The starting design was an antibody Fv modelled against a ferredoxin from Mycobacterium sp., with its heavy-chain loops lying over a helical face of the target and its light-chain loops covering the neighbouring patch. Every structure and outcome described here was computed, and none was measured in an experiment. Residues are numbered sequentially along each chain, without a standard antibody scheme.

Target sequence: MSTNTAEVSVDPEICMGSGTCIAVAPELFEIGEDGTARPRQPFVEAGQQLNMAVNRCPAGAIRSALAPSP

Starting design: VH: QVQLVQSGAELKKPGASVKLSCKASGYTFTDDFMSWVKQATGQGLEWIGEIVPLTDIAYYNEKFKGRATLTADKSTSTAYMELRSLRSEDSAVYFCARFETTGRLYIWGTGTTVTVSS VL: DIQMTQSPSSLSASVGDRVTITCKASDHIFRELAWYQQKPGQAPRLLISGASTLQTGVPSRFSGSGTGKDYTLTISSLQPEDFATYYCQQYFRIISTFGGGTKVEIK

Predicted structure:
Amino acid sequence: MSTNTAEVSVDPEICMGSGTCIAVAPELFEIGEDGTARPRQPFVEAGQQLNMAVNRCPAGAIRSALAPSP
Amino acid sequence: QVQLVQSGAELKKPGASVKLSCKASGYTFTDDFMSWVKQATGQGLEWIGEIVPLTDIAYYNEKFKGRATLTADKSTSTAYMELRSLRSEDSAVYFCARFETTGRLYIWGTGTTVTVSS
Amino acid sequence: DIQMTQSPSSLSASVGDRVTITCKASDHIFRELAWYQQKPGQAPRLLISGASTLQTGVPSRFSGSGTGKDYTLTISSLQPEDFATYYCQQYFRIISTFGGGTKVEIK
């Protein structure tokens, strides 16, 4: 299966203070039980919406990397 | 060159609505975000809200929530702001401002003057 | 919402003076701050983004600094064209806010 996914993580301090990633991409991110933002899935569809979220959020708030191909 | 072309001046009576437009060109409209800012004569800048054209999700300053509606038309690369139940304190210049995601900065339109008079 | 407290609200200065304008955020904004210059009848002109990044075409006499909650715009040697109103803006949160503005006038 060709890769169209990215592995995503969030910096909890920046994301909690900003709230931007949930605001601009609620389909990709959620608030966890500890009150910090996290991706809804550890691998998300790579594309325009993820790129917008990464770039709209403060620098370092979201890290993403393309998932390895088979 | 990127341009944000805003609609022409509006004269309205109290209680009416106004819908302002901001036509974008020179970039992929759905890559970026569009904010709206109010400036009454001789006053400071007041942020109204921001729309995500790709998803149609909009966020508002609480002061304007319930009266302002932000929309975007992807087919014409045009953002809109509607303000309802106009009052004299709504007389202002209204700017659209594009948040450019690559540069992480705002690019401003030229503004639309709205005058509300009885 | 993050409140931006800008000071002073106005100042009088002479050509050649060093001018300092400050903005204090009510919470950390992680250097997600812009400075604008505005003259009557015009849209704001972006001077600085990211707290300290000078925009293309802006004279080097303008500089920005700060971190956390405290940010400063400095004009090292005021010129006649610099008499204007200046605003800061935080864009750390999706709900953005502006400082109240600083009017720089001829002494």

The target's Arg56 sat in the middle of the interface. It formed a salt bridge with heavy-chain Glu50 and a hydrogen bond with heavy-chain Tyr106, while heavy-chain Phe33 and Phe99 lay against it. Heavy-chain Arg104 hydrogen-bonded to the target backbone from Asn55 to Cys57. On one side, heavy-chain Thr30 and Asp31 hydrogen-bonded to the target's Gln48. On the other, light-chain Phe92, Arg93 and Ile94 met the target between Gly17 and Ala23, and light-chain Phe30 rested on the target's Glu13 and Ile14.

The first candidate was heavy-chain Tyr59Trp + light-chain Arg93Gly, and in a word, its predicted binding was better than the start's. In CDR-H2, Tyr59 had leaned on the target's Ala23 and hydrogen-bonded to its backbone, whereas tryptophan settled against the target's Val24, a suitably nonpolar partner. In CDR-L3, glycine gave up the arginine's hydrogen bond to the backbone of the target's Gly17 and only grazed Ser18 and Thr20. Next door, however, light-chain Ile94 gained a backbone-to-backbone hydrogen bond with the target's Ser18 and a contact with Thr20. Glycine's flexibility may have let the loop fit more closely, though neither mutation was tested alone. Both were carried forward.

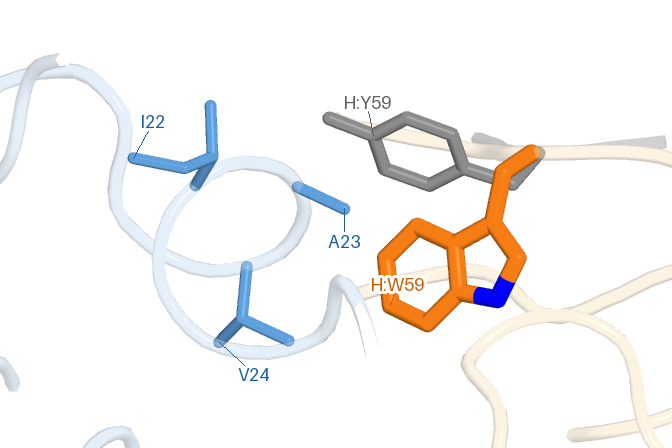
Heavy-chain Tyr59Trp beside the target's Ile22, Ala23 and Val24, with the old side chain in gray, the new one in orange and target residues in blue. Here and below, any dashes link polar atoms that lie close in one sampled model; the description keeps to bonds found in a majority of the models.

Heavy-chain Asp31Trp + Leu54Ile appeared in the model to impair binding relative to the best design so far. Tryptophan in CDR-H1 rested on the target's Gln48 without the aspartate's hydrogen bond, and heavy-chain Thr30 lost its backbone hydrogen bond to the same glutamine. In CDR-H2, Leu54 had fitted against the target's Gln48 and Met52, but isoleucine, which branches closer to the backbone, hardly reached Met52. Either the lost hydrogen bonds or the looser fit could have been responsible, and the pair was dropped.

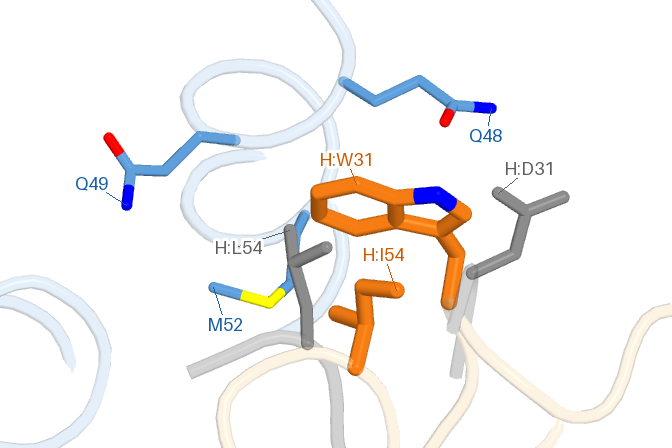
Heavy-chain Asp31Trp + Leu54Ile with the target's Gln48, Gln49 and Met52.

Heavy-chain Ile57Val came back with little or no predicted change in affinity. Both side chains at this CDR-H2 position lay against the target's Pro26, so isoleucine's extra carbon apparently added little to that small hydrophobic contact. With nothing gained, Ile57 stayed.

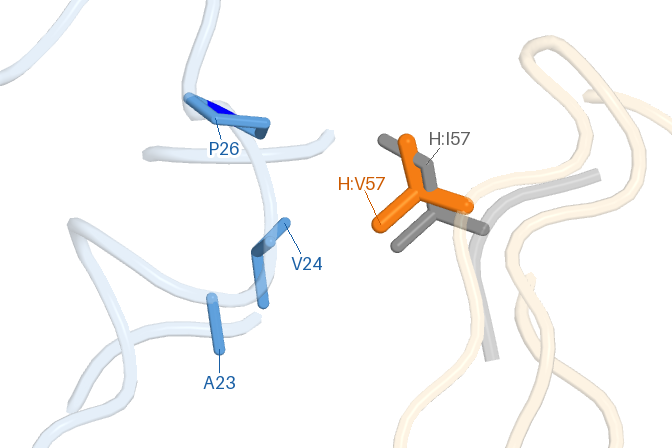
Heavy-chain Ile57Val near the target's Ala23, Val24 and Pro26.

The prediction for heavy-chain Phe99Leu + Thr101Asp, put briefly, was far worse. These CDR-H3 residues had been in contact with the target's Arg56 and Asn55, respectively, and the candidate could not be placed on the target with confidence, leaving no new contacts to interpret. An aromatic ring gives arginine a flat surface that leucine cannot offer, and aspartate is costly to shield from water. Both were plausible explanations, and neither mutation was kept.

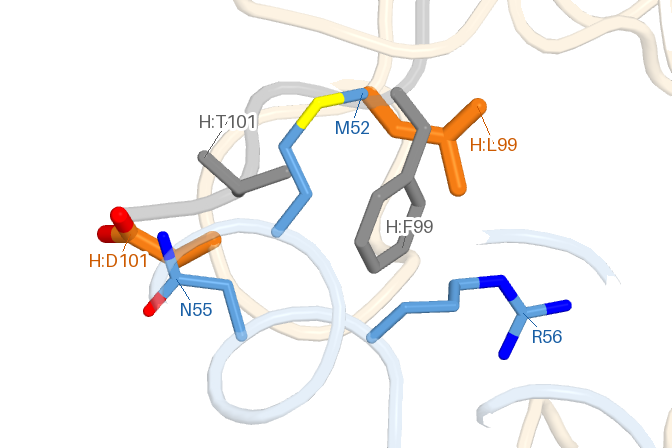
Heavy-chain Phe99Leu + Thr101Asp with the target's Met52, Asn55 and Arg56.

Heavy-chain Thr101Ile, on its own, was predicted to weaken binding. Isoleucine kept the contact with the target's Asn55 and also reached Met52, so the contacts alone did not explain the loss. A small, uncharged polar residue may simply suit a position beside asparagine better. Touching more of the target was no guarantee of a better design, and Thr101 remained.

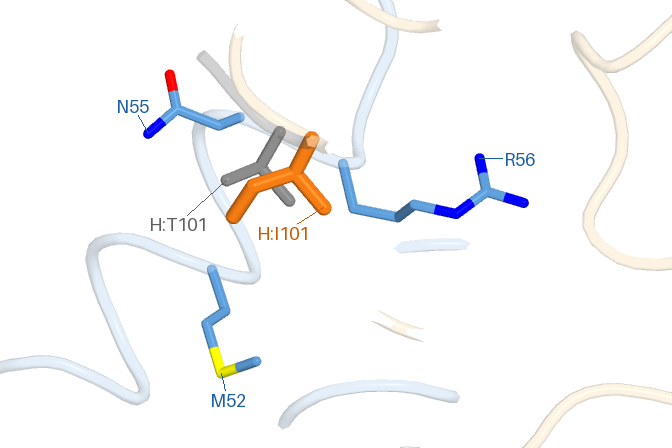
Heavy-chain Thr101Ile beside the target's Met52, Asn55 and Arg56.

Light-chain Tyr91Phe registered as roughly neutral for predicted affinity. This CDR-L3 residue made only glancing contact with the target's Arg56 before and after, which suggested that its hydroxyl did little at the interface. The tyrosine was retained.

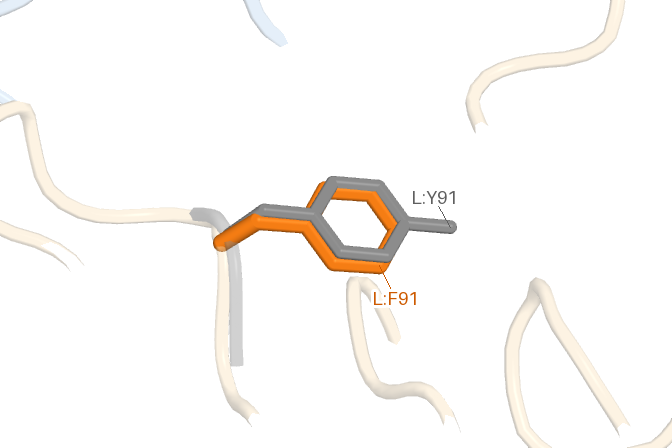
Light-chain Tyr91Phe, with no target residue near enough to be drawn.

For heavy-chain Asp31Leu + Glu50Asp, the short verdict on predicted binding was much worse. No reliable bound arrangement emerged. Leucine could not have reproduced Asp31's hydrogen bond to the target's Gln48. Aspartate at position 50 in CDR-H2 kept the negative charge but was a carbon shorter, perhaps too short for the salt bridge to the target's Arg56. The damage could not be divided between them, and both were discarded.

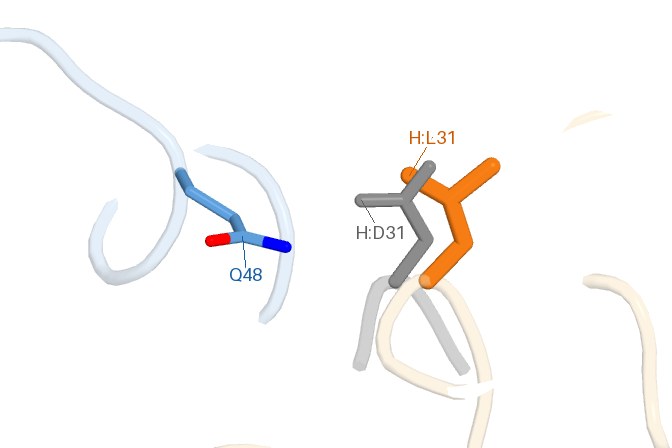
Heavy-chain Asp31Leu near the target's Gln48, with the variant laid onto the earlier design's pose.

Light-chain Phe30Arg appeared to improve predicted binding greatly. Although this CDR-L1 phenylalanine had touched the target at the start, it had no steady contact in the best design so far. Arginine lay against the target's Ile14, as the long hydrocarbon stretch of its side chain allows. That modest contact hardly accounted for so large a gain. Arginine's charged tip also tolerates water better than a phenyl ring and might have been drawn to this acidic target, although no salt bridge was seen. The mutation was carried forward.

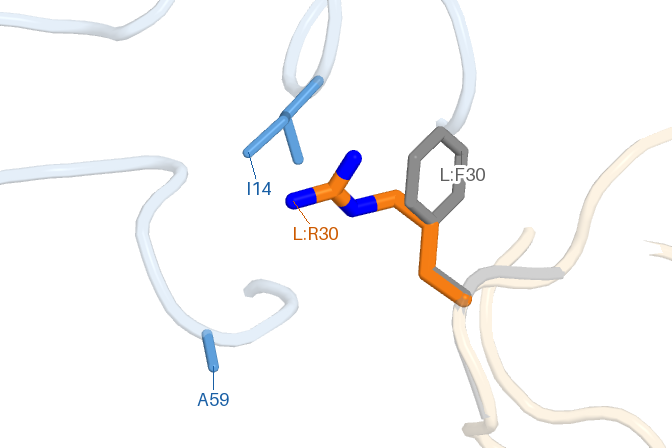
Light-chain Phe30Arg with the target's Ile14 and Ala59.

Heavy-chain Phe33Leu + Glu100Asp showed a predicted gain in affinity. Leucine in CDR-H1 touched the target's Met52 and Arg56 just as phenylalanine had, and position 100 in CDR-H3 had no lasting target contact with either acid. Elsewhere, light-chain Glu32 gained a hydrogen bond to the backbone of the target's Ala59, while heavy-chain Leu54 slipped off Met52. This suggested a small resettling of the interface, which could have come from either mutation. Both joined the best design so far.

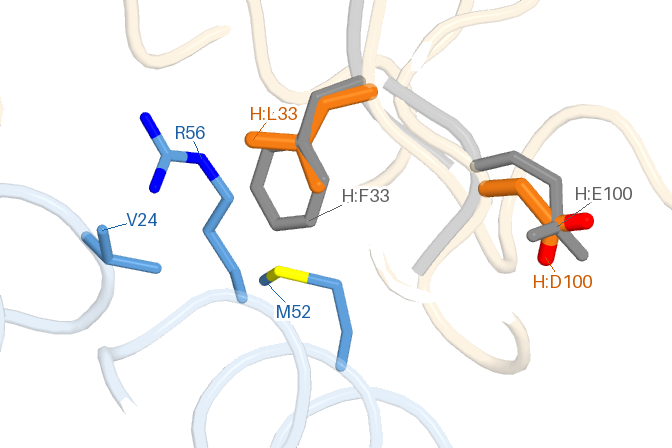
Heavy-chain Phe33Leu + Glu100Asp, with the target's Val24, Met52 and Arg56.

Heavy-chain Phe99Leu + light-chain Ile94Trp could be summed up as far worse in the prediction, with no trustworthy model of the complex. Light-chain Ile94 had nestled against the target's Gly19, Thr20 and Ala23 while its backbone bonded to Ser18, and so close a fit may have left no room for tryptophan. The candidate also removed the ring beside the target's Arg56. Phe99Leu had now featured in two large losses, which made it suspect, but it always had a partner. The pair was set aside.

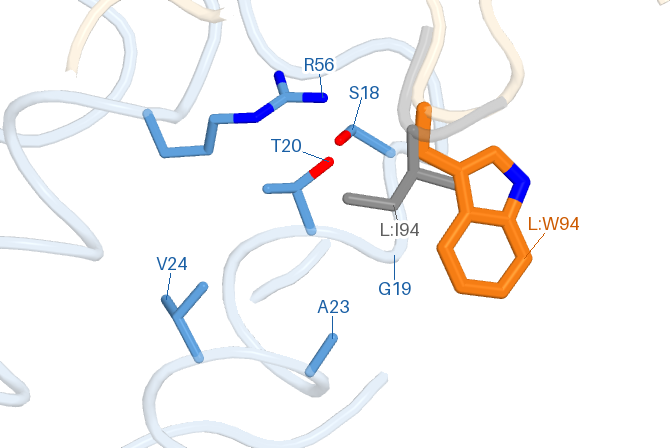
Light-chain Ile94Trp with the target's Ser18, Gly19, Thr20, Ala23, Val24 and Arg56.

Heavy-chain Thr30Ile + Glu50Tyr was predicted to impair binding severely, and its position on the target was left uncertain. Thr30 had hydrogen-bonded to the target's Gln48 through both backbone and side chain, and isoleucine lacks the hydroxyl. Tyrosine at position 50 removed the charge that paired with the target's Arg56 and added bulk. As with Glu50Asp, the result fitted a need for glutamate without isolating it. Neither mutation was adopted.

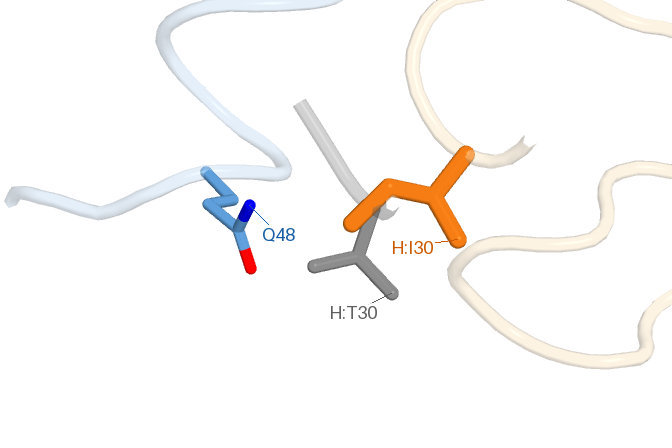
Heavy-chain Thr30Ile beside the target's Gln48.

Heavy-chain Arg104Ser + light-chain Phe92Tyr brought a large predicted loss of affinity. In CDR-H3, Arg104 had hydrogen-bonded to the target backbone at Asn55, Arg56 and Cys57 and lain against Pro58, whereas serine merely brushed Asn55. In CDR-L3, Phe92 had covered the target's Ile14, Gly17, Ser18 and Pro58. Tyrosine still touched Ser18 and Pro58, added hydrogen bonds to the target backbone at Ile14 and Met16, and shifted its own backbone bond from Ser18 to Thr20.

The surroundings moved too. Heavy-chain Trp59 slid from the target's Val24 to Ala23, and heavy-chain Leu54 regained Met52. Light-chain Arg30 found the backbone of the target's Glu13, but light-chain Glu32 and Ile94 lost their bonds to Ala59 and Ser18. Arginine is well suited to the free backbone carbonyls at the end of a helix, so its removal was a likely cause, though the tyrosine may have contributed. Both mutations were rejected.

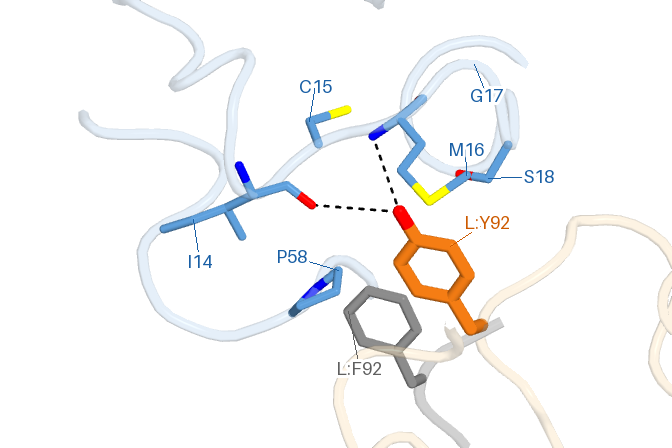
Light-chain Phe92Tyr with the target's Ile14, Cys15, Met16, Gly17, Ser18 and Pro58.

Heavy-chain Leu33Trp + Leu54Tyr was, in short, predicted to be much worse, and yielded no dependable binding geometry. Leu33 had sat against the target's Met52 and Arg56, and Leu54 against its Gln48 and Gln49. Larger, rigid rings at either site may have held the antibody away from this helix. Both leucines stayed.

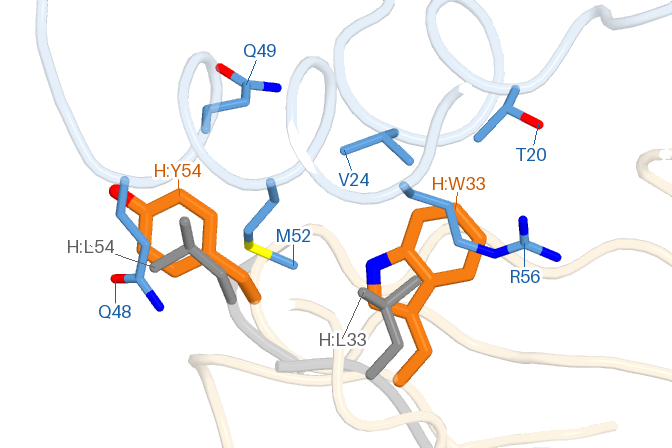
Heavy-chain Leu33Trp + Leu54Tyr with the target's Thr20, Val24, Gln48, Gln49, Met52 and Arg56.

Heavy-chain Leu33Glu appeared to reduce modelled binding sharply. Glutamate still touched the target's Arg56 and even formed a salt bridge with it, but lost the contact with Met52. Light-chain Glu32 also lost its bond to the target's Ala59, and light-chain Ile94 came off Gly19. Since heavy-chain Glu50 already paired with that arginine, another buried acid probably cost more than it returned, especially in place of a hydrophobic contact. Leucine was kept.

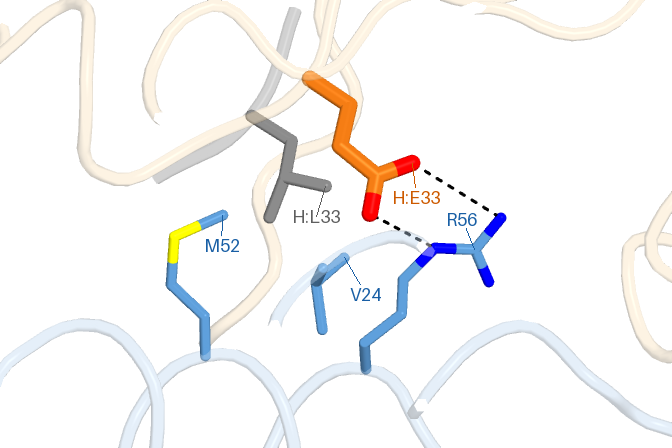
Heavy-chain Leu33Glu with the target's Val24, Met52 and Arg56.

Heavy-chain Leu33Tyr + Thr55Ile showed a steep drop in predicted affinity, and the model could not settle on how it bound. Thr55 in CDR-H2 had rested on the target's Gln49, a polar neighbour that may suit isoleucine less well. Position 33, against the target's Met52 and Arg56, had accommodated phenylalanine earlier, so any trouble there more likely came from tyrosine's added hydroxyl than from the ring itself. The pair was not carried forward.

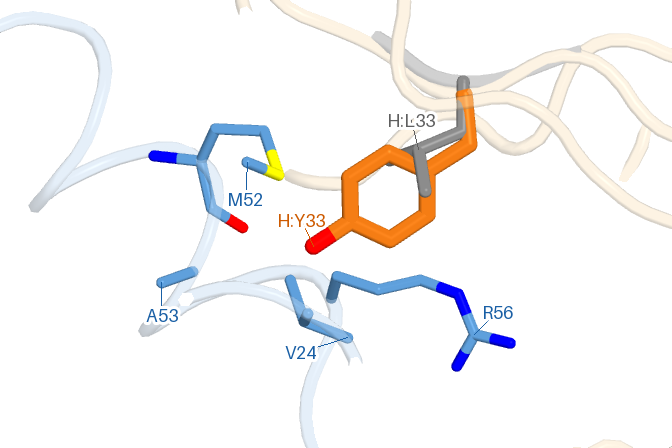
Heavy-chain Leu33Tyr near the target's Val24, Met52, Ala53 and Arg56, with the variant laid onto the earlier design's pose.

Heavy-chain Thr30Gln + Ile57Val, in brief, came out far worse for predicted binding, again without a convincing complex. Ile57Val alone had kept its contact with the target's Pro26 and been neutral in an earlier design, so suspicion fell mainly on Thr30Gln. Glutamine can hydrogen-bond, but its longer side chain may not have matched the short reach from Thr30 to the target's Gln48. Neither mutation was kept.

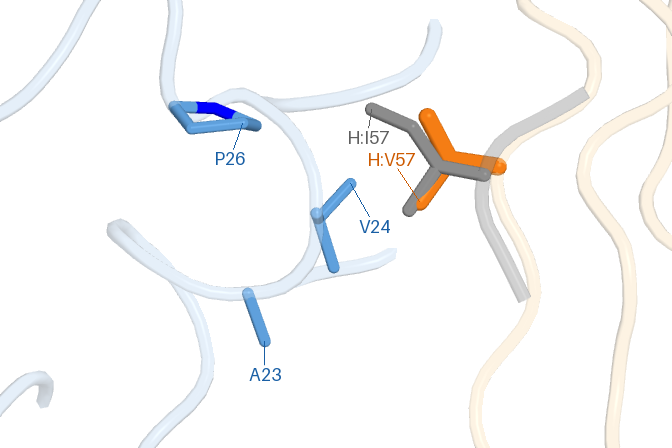
Heavy-chain Ile57Val near the target's Ala23, Val24 and Pro26, with the variant laid onto the earlier design's pose.

The best design overall was therefore the ninth candidate, carrying heavy-chain Phe33Leu + Tyr59Trp + Glu100Asp and light-chain Phe30Arg + Arg93Gly. It was predicted to bind far better than the start, with a confidently modelled interface.

Final design: VH: QVQLVQSGAELKKPGASVKLSCKASGYTFTDDLMSWVKQATGQGLEWIGEIVPLTDIAWYNEKFKGRATLTADKSTSTAYMELRSLRSEDSAVYFCARFDTTGRLYIWGTGTTVTVSS VL: DIQMTQSPSSLSASVGDRVTITCKASDHIRRELAWYQQKPGQAPRLLISGASTLQTGVPSRFSGSGTGKDYTLTISSLQPEDFATYYCQQYFGIISTFGGGTKVEIK

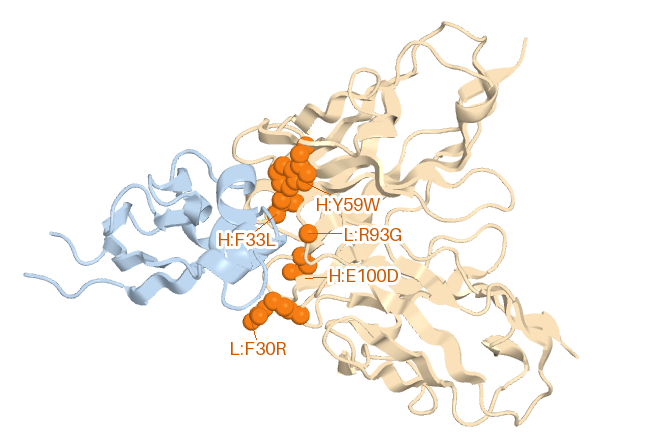
The whole final complex, with the target in pale blue, the binder in pale orange and the side chains that differ from the start as orange spheres.

Taken together, the predictions favored a binder built around the target's Arg56, with a long acid at heavy-chain 50, an aromatic ring at heavy-chain 99 and an arginine at heavy-chain 104 reaching the nearby target backbone. Those preferences rested on paired mutations and so remained inferences. Heavy-chain 33 did best with a moderately sized nonpolar residue against the target's Met52 and Arg56. Short polar residues were favored at heavy-chain 30 and 31, facing the target's Gln48, and threonine at heavy-chain 101, facing Asn55. Leucine at heavy-chain 54 and tryptophan at 59 filled out the contact, while heavy-chain 57 and light-chain 91 tolerated conservative swaps.

On the light-chain side, the predictions favored arginine at 30 beside the target's Ile14, the clearest gain from a single mutation, along with Glu32 near the target's Pro58 and Ala59 and a close-fitting run of Phe92, Gly93 and Ile94 along the target's Gly17 to Ala23. They argued against an acid at heavy-chain 33 and isoleucine at heavy-chain 101 and, less directly, against larger rings in snug sites or disturbing the hydrogen bonds to the target's Gln48. An added contact, even a salt bridge, was not in itself enough to improve predicted binding.